The surface covered by the binder lay on a YecA family protein from Xanthomonadales, where helices and neighbouring loops offered small nonpolar patches, exposed backbone and scattered charges. A 65-residue minibinder met it with two strands, two helices and several loops. All structures and binding effects described here were computed, and however plausible, none was measured.

Target sequence: MASRTPNRHGHPVHHGMTSDTYSEWNAALAQARLGVAPAELHGSVTGFLCAGWAGHAHELLASLALESEADEPVDSDALHALLERAVANIGARLRTGKPVELLLPGAPLAARADAAVDWCRGFLGGLGLTGVLEDGANGPAIRELLRDFGHIAASHLAVDEDDEAALDEVLAFIREGVAHLHATFAPTGRA

Starting binder: NAEEMEIGGKKVELDLPKLYQETVEAFDNAKTEEEKKEAKKLADKLPVKLQQLMYTIYPEEIKNQ

This is the structural model for those sequences.
């Protein structure tokens, strides 16, 4: 669990999208009575945007058809605000060719690995719903990339406490793959 | 079924269901419509969430089956 409080000895500490952000998403999803994990939702949004989708955040929940723990989800201003910020942040990074930051818990390492799997499952689901993968013209590199994302999404990543660097390499692969897929599927931004 | 796999040129240990791996290989190697039908039969034996991954990754191979 422990959050690292930075800075006493001169090293800046960077917490990417950290446990505070993840907890905020958990709370908003619970308030909205949605059963999807934050990583899976964030991945799904990224998949939609990766294909060049340009609608509004409130349309995303309906378009993604995400599973709910309740028969009827409750409208949540908190969740809408988070989605608007995510759409803006992800979109800006995709447009400028910067790596997208994955929404993961800050600790422990096993929870981060599980969330990365959830994220990839969400990403493929979101991307698939856009229809861009139904064009059989995908070349070998794209097919291999999608297969690798699928292997991650279908698996359990076996990391132990000493494998932070191994997880970081997988995360880098994911971020680079997303940028590659975006460059392939969203050339005009109008999807 | 933990296996060592290469992801982006790095070896990663994945606990990946055997039937999923067989289904991926079946789709990757399918060239005829009959082979695609056989691959879809494997996919249909997977748990629903894994079936959804197959439909997403191999939509052209599946859509006429």
């Amino acid at each position: 669990m422990a959050s690292r409080t930075p800075n006493r000895h001169g090293h800046p500490v960077h917490h990417g999208m950290t446990s505070d952000t993840y907890s905020e998403w958990n709370a908003a999803l619970a308030q909205a009575r949605l059963g999807v994990a934050p990583a899976e939702l964030h991945g799904s949004v990224t998949g939609f945007l990766c294909a060049g989708w340009a609608g509004h955040a409130h349309e995303l929940l309906a378009s993604l058809a995400l599973e709910s723990e309740a028969d009827e989800p409750v409208d949540s201003d908190a969740l809408h605000a988070l989605l608007e910020r995510a759409v803006a942040n992800i979109g800006a990074r995709l447009r400028t060719g910067k790596p997208v930051e994955l929404l993961l818990p800050g600790a422990p390492l096993a929870a981060r690995a599980d969330a990365a799997v959830d994220w990839c499952r969400g990403f493929l689901g979101g991307l698939g719903l856009t229809g861009v993968l139904e064009d059989g013209a995908n070349g070998p590199a794209i097919r291999e990339l999608l297969r690798d994302f699928g292997h991650i999404a279908a698996s359990h990543l076996a990391v132990d406490e000493d494998d932070e660097a191994a997880l970081d390499e997988v995360l880098a692969f994911i971020r680079e793959g997303v940028a590659h897929l975006h460059a392939t599927f969203a050339p005009t931004g109008r999807a | 079924n933990a296996e060592e796999m290469e992801i982006g040129g790095k070896k990663v240990e994945l606990d990946l269901p055997k039937l999923y791996q067989e289904t991926v290989e079946a789709f990757d190697n399918a060239k005829t419509e009959e082979e695609k039908k056989e691959a879809k039969k494997l996919a249909d034996k997977l748990p629903v969430k894994l079936q959804q991954l197959m439909y997403t990754i191999y939509p052209e191979e599946i859509k006429n089956q």

Residues numbered above 65 belong to the target, and the rest to the binder. Each mutant was made from, and compared with, the best design so far, called the baseline.

The first mutant was p.Asp28Glu/p.Glu60Ala. Helical Asp28 formed a salt bridge with target Arg147, while loop residue Glu60 lay against Glu134 and Gly136. Following these edits, the predicted complex was more stable, and both entered the baseline. Glu28 kept the bridge and also packed against Arg147, while Ala60 only grazed its target loop. Longer reach at 28, or removal of an acid beside Glu134, may have helped.

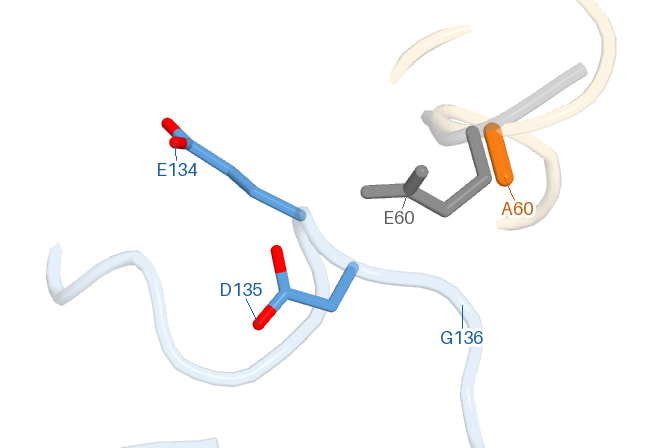
The edit p.Glu60Ala near target Glu134, Asp135 and Gly136, with the old side chain gray, the new one orange and target residues blue. In every panel, a dashed line is a polar contact in that particular model; only those that persist from model to model count as bonds in the text.

In p.Lys10Gln/p.Leu50Phe, strand residue Lys10 had touched target Glu169, and helical Leu50 had touched Ala154. What happened to predicted binding was that it fell sharply. The binder shifted its pose, with Gln10 losing steady contact and Phe50 lying on Ala153 and Ala154. The ring may have been too bulky there, though losing a positive charge near Glu169 could also have mattered.

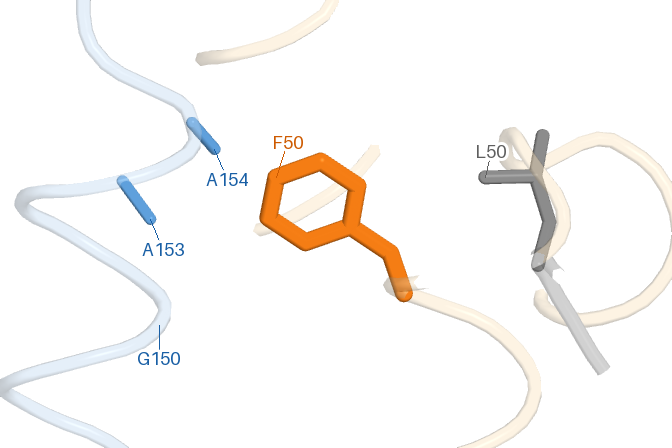
The edit p.Leu50Phe near target Gly150, Ala153 and Ala154, with the old binder overlaid on the new pose.

The mutant p.Gly8Lys/p.Leu14Thr changed a loop glycine that brushed target Glu169 and a strand leucine packed against His151 and Ser155. From what the model said, these edits likely diminished binding greatly. No reliable pose emerged, so contacts could not explain the result. Threonine offers less nonpolar surface than leucine, and the loop may have needed glycine's flexibility.

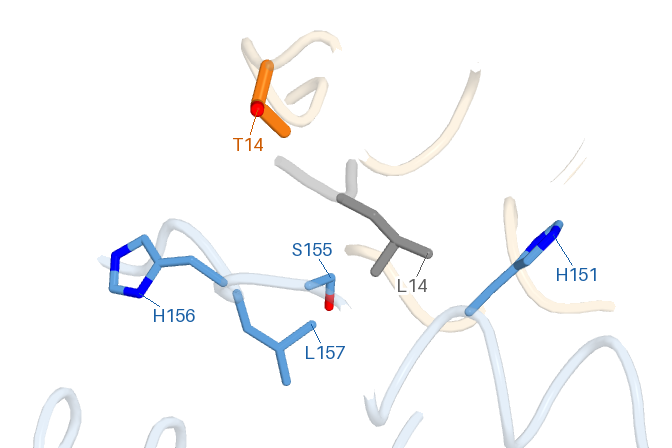
The edit p.Leu14Thr, overlaid on the earlier pose near target His151, Ser155, His156 and Leu157.

With p.Leu16Tyr/p.Glu61Asp, two loop residues changed: Leu16, which rested on target His151, Ala154 and Ser155, and Glu61, which paired with Arg143. Following these edits, the modelled complex was far less stable. The binder could not be placed with confidence. Tyrosine may have crowded the leucine's site, or the shorter acid may have fallen short of the arginine.

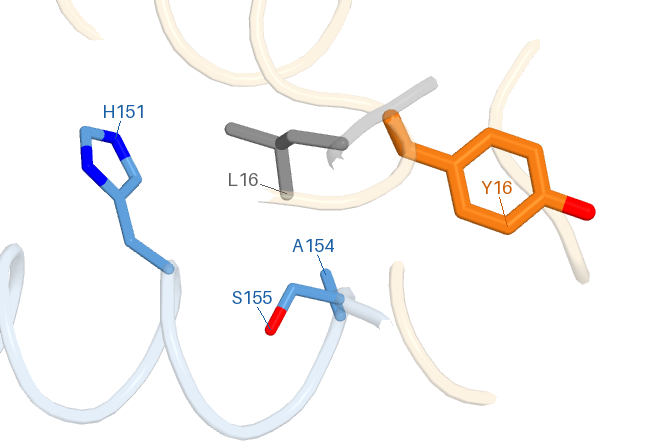
The edit p.Leu16Tyr, overlaid on the earlier pose near target His151, Ala154 and Ser155.

Next came p.Ile7Leu/p.Leu53Ile. Strand residue Ile7 touched target Val170 and Phe173, while helical Leu53 spanned Leu124, Ala153 and Ala154. Predicted binding went down steeply. Leu7 had no lasting contact, Ile53 kept only Leu124, and the Glu61 bridge to Arg143 disappeared. Because these residues are isomers, branching rather than size probably made the difference.

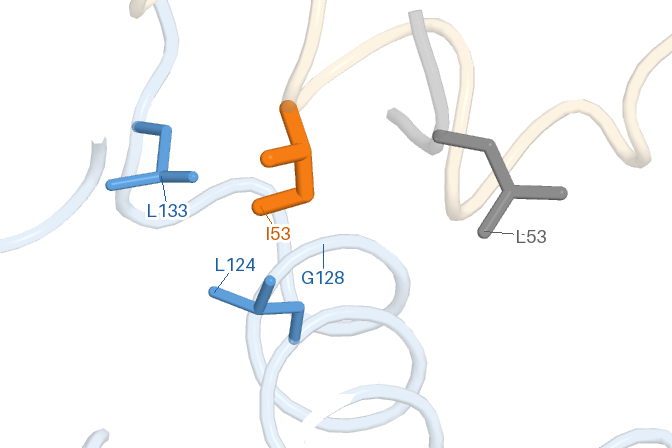
The edit p.Leu53Ile near target Leu124, Gly128 and Leu133, with the old binder overlaid on the new pose.

The edits p.Leu50Pro/p.Thr56Ser fell in one helix, where Leu50 met target Ala154 and Thr56 met Leu124. The model suggested that they likely weakened binding severely. It found no dependable pose. Proline lacks the backbone hydrogen-bond donor that a helix uses and may have distorted this one, while serine gave up threonine's methyl group.

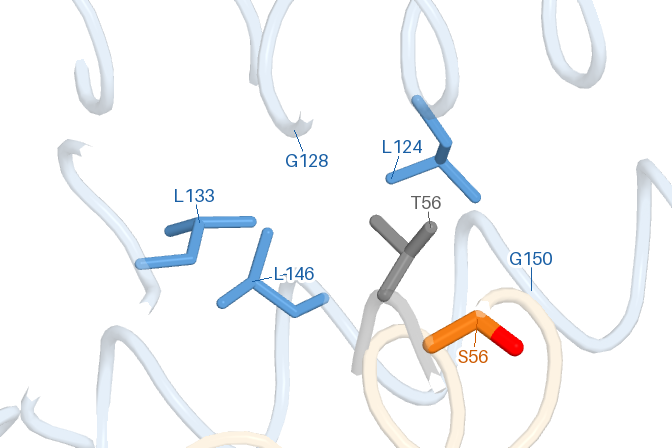
The edit p.Thr56Ser, overlaid on the earlier pose near target Leu124, Gly128, Leu133, Leu146 and Gly150.

In p.Glu13Lys/p.Val24Ser, strand residue Glu13 had only skimmed target Ala158, and helical Val24 had packed against Arg147. Following these edits, the predicted complex was more stable, and both joined the baseline. Lys13 made a backbone-to-backbone hydrogen bond with Ala158, and Ser24 hydrogen-bonded to His151. Ile7 traded Val170 for Asp148 and Ile152, and Leu14 reached Leu157, although Met5 left Asp148 and Glu28 lost its bridge to Arg147. The new hydrogen bonds may have seated the strands better, but neither edit was tested alone.

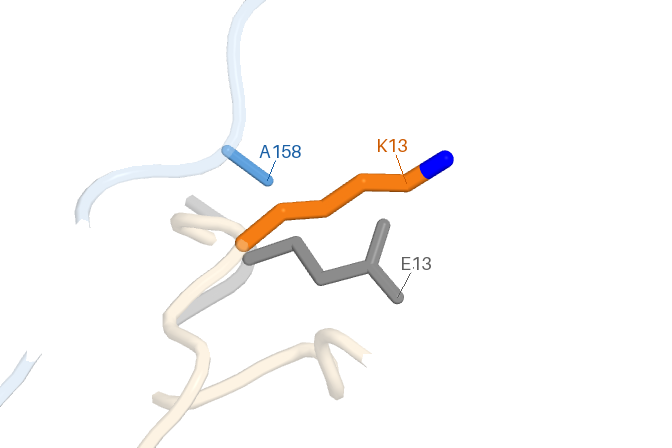
The edit p.Glu13Lys beside target Ala158.

The mutant p.Ile7Leu/p.Tyr20Phe altered Ile7, now on target Asp148, Ile152 and Phe173, and helical Tyr20, which hydrogen-bonded to the Gly150 backbone and packed against Gly150, His151 and Ala154. What happened to computed binding was that it went down. Both replacements kept their packing partners, but the bond to Gly150 vanished, as did that between Lys13 and Ala158. The missing tyrosine hydroxyl was a plausible cause.

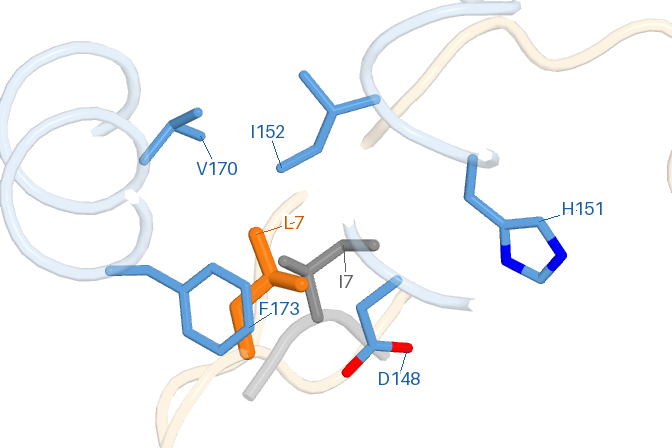
The edit p.Ile7Leu near target Asp148, His151, Ile152, Val170 and Phe173.

With p.Ala2Ser/p.Leu14Ser, the residues replaced were loop Ala2, which brushed target Ala158, and Leu14, which lay on His151, Ser155 and Leu157. From what the model said, binding was likely diminished. Ser2 held no steady contact and Ser14 made only glancing ones. Ile7 exchanged Asp148 for Val170, and Leu53 left Leu124. Serine was probably too small and polar to fill the space at 14.

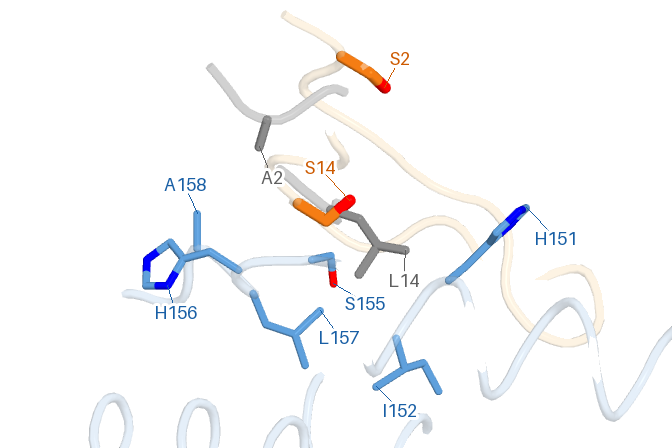
The edits p.Ala2Ser/p.Leu14Ser near target His151, Ile152 and Ser155 through Ala158.

In p.Leu53Tyr/p.Glu61Gln, Leu53 had covered target Leu124, Ala153 and Ala154, while Glu61 by now scarcely reached Arg143. Following these edits, the modelled complex was less stable. Tyr53 touched Arg121 in place of Leu124, and Gln61 had no steady partner. Thr56 also lost Leu124, and Glu28 lost a salt bridge it had formed with Arg143. The ring may have lifted the helix from its nonpolar patch.

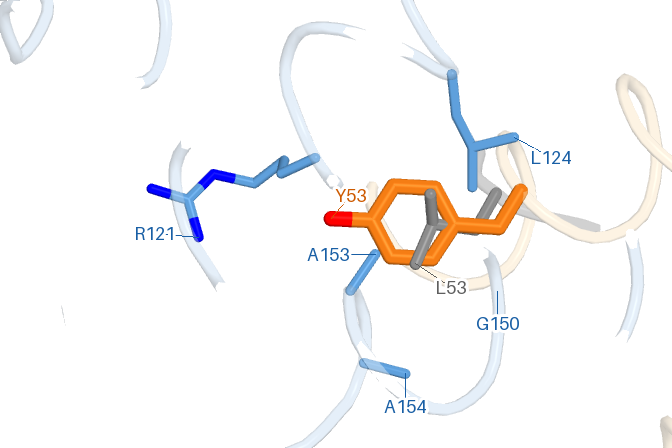
The edit p.Leu53Tyr near target Arg121, Leu124, Gly150, Ala153 and Ala154.

The pair p.Lys13Arg/p.Leu16Asp changed Lys13, backbone-bonded to target Ala158, and Leu16, seated on His151, Ala154 and Ser155. Predicted binding dropped sharply. Arg13 merely grazed Ala158, Asp16 lost steady contact, and Leu14 left Leu157. Burying an acid is costly, so together with the tyrosine mutant this suggested that position 16 suited a medium-sized nonpolar residue.

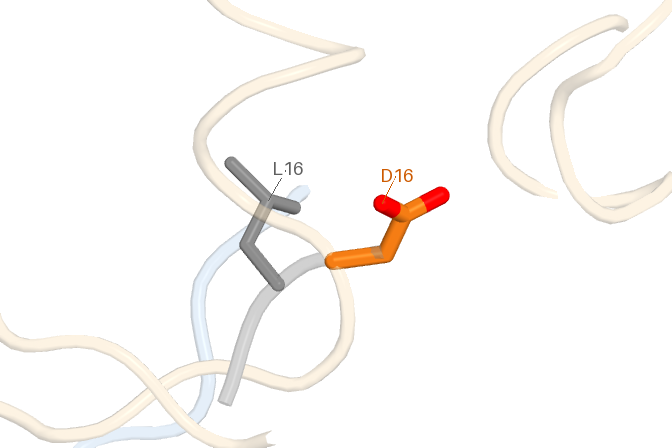
The edit p.Leu16Asp, with the old binder overlaid on the new pose and no target residue close enough to draw.

In p.Ile7Glu/p.Ser24Leu, Ile7 had packed against target Asp148, Ile152 and Phe173, and Ser24 had hydrogen-bonded to His151. The model indicated that these edits likely diminished binding greatly. Glu7 retained only Phe173, and Leu24 packed on Arg147 and His151 without the hydrogen bond. Val12 gained Ala166 and Glu28 regained its Arg147 bridge, but Met5 and Tyr20 lost His151. An acid near Asp148, or added bulk beside His151, may have disturbed the fit.

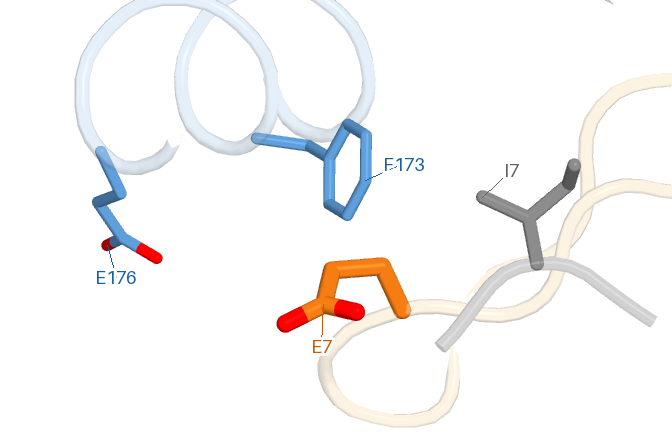
The edit p.Ile7Glu near target Phe173 and Glu176, with the old binder overlaid on the new pose.

The mutant p.Leu14Phe/p.Glu28Ser replaced Leu14, on target His151, Ser155 and Leu157, and Glu28, which paired with Arg143 and leaned on Arg147. Following these edits, the predicted complex was less stable. Phe14 swapped His151 for Ile152, and Ser28 made a hydrogen bond involving backbone with Arg143 in place of the salt bridge. Met5 gained Asp148, but Ile7 lost Asp148 and Ile152, and Lys13 lost its bond to Ala158. The ring may have displaced the strands, and the lost charge could also have counted.

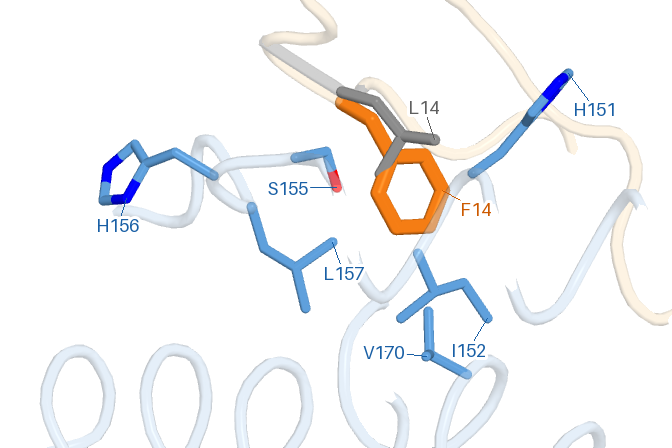
The edit p.Leu14Phe near target His151, Ile152, Ser155, His156, Leu157 and Val170.

The edits p.Ile7Val/p.Tyr20Leu shortened Ile7, on target Asp148, Ile152 and Phe173, and removed the ring and hydroxyl with which Tyr20 engaged Gly150, His151 and Ala154. What happened to expected binding was that it fell steeply. Val7 kept only Phe173 and Leu20 only Ala154, although Leu53 gained Gly150. Both smaller side chains probably left gaps.

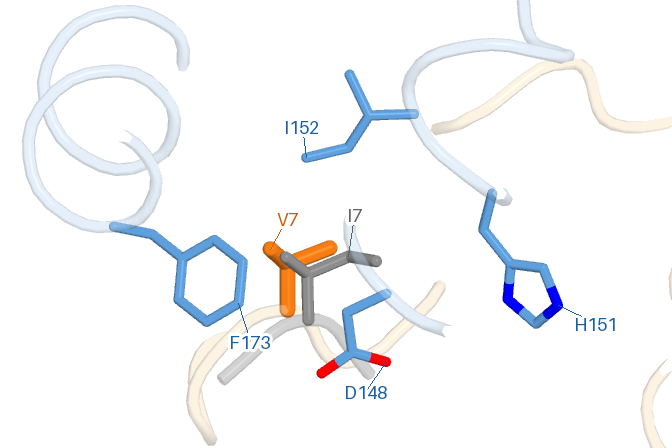
The edit p.Ile7Val near target Asp148, His151, Ile152 and Phe173.

In p.Lys10Phe/p.Ala60Ser, both old residues made only light contact, Lys10 with target Glu169 and Ala60 with Glu134 through Gly136. From what the model said, these edits likely reduced binding. Phe10 packed against Glu169 and Ser60 brushed Gly136, while Ile7 lost Ile152 and Glu28 lost its bridge to Arg143. As with glutamine at 10, removing a positive charge near Glu169 may have contributed.

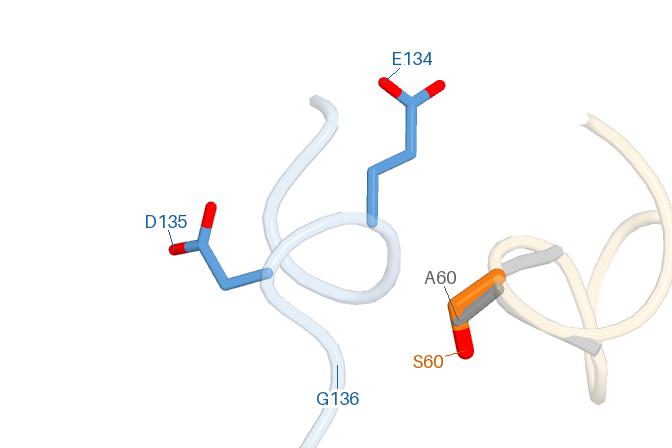
The edit p.Ala60Ser near target Glu134, Asp135 and Gly136.

The mutant p.Tyr20Leu/p.Glu61Tyr changed Tyr20, bonded to target Gly150 and packed there and on His151 and Ala154, along with Glu61, at the fringe of Arg143. Following these edits, the computed complex was far less stable. Leu20 again touched only Ala154, Tyr61 found no steady partner, and Thr56 lost Leu124. The repeated decline with Leu20 pointed toward the lost tyrosine, without isolating it.

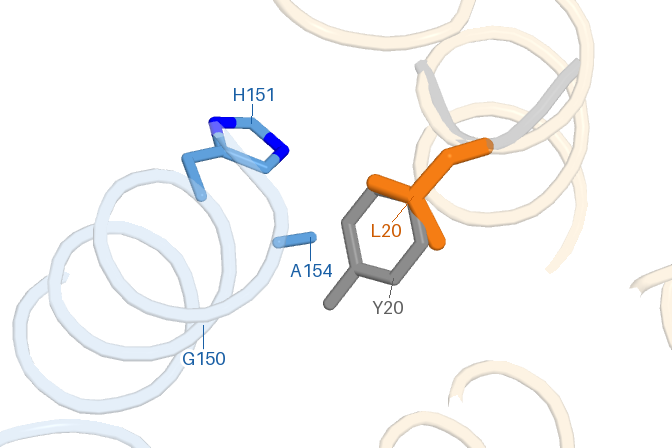
The edit p.Tyr20Leu near target Gly150, His151 and Ala154.

The best design overall was p.Glu13Lys/p.Val24Ser/p.Asp28Glu/p.Glu60Ala. It was predicted to bind far better than the start, with a confidently modelled interface.

Final binder: NAEEMEIGGKKVKLDLPKLYQETSEAFENAKTEEEKKEAKKLADKLPVKLQQLMYTIYPAEIKNQ

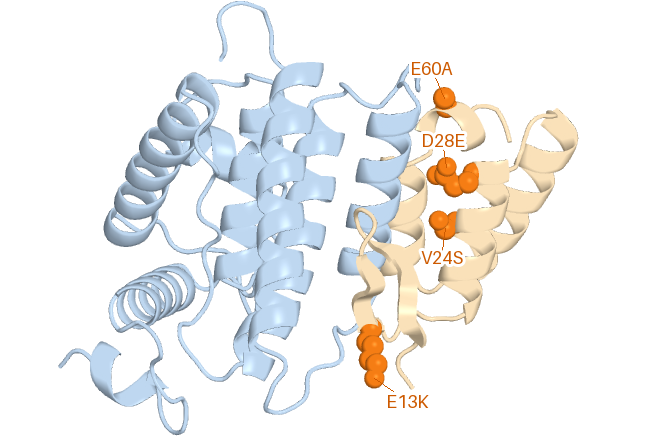
The whole final complex, with the target pale blue, the binder pale orange and side chains that differ from the start as orange spheres.

Because edits came in pairs, single-position preferences remained inferences. The predictions favored a close nonpolar fit around target His151 to Leu157, supplied by binder Leu14, Leu16 and Leu50, with Leu53 extending to Leu124 and Ile7 lying against Ile152 and Phe173. They favored tyrosine at 20, with its ring on His151 and its hydroxyl on the Gly150 backbone, and backbone pairing of residues 13 and 15 with Ala158 and His156. Around this core they favored lysine at 10 and 13, a small hydrogen-bonding residue at 24, glutamate at 28 beside Arg143 and Arg147, and alanine at 60 near the acidic loop. What they argued against was putting rings in place of the interface leucines, smaller or charged residues in the nonpolar sites, proline in the contacting helix, or any of the tested replacements for Tyr20.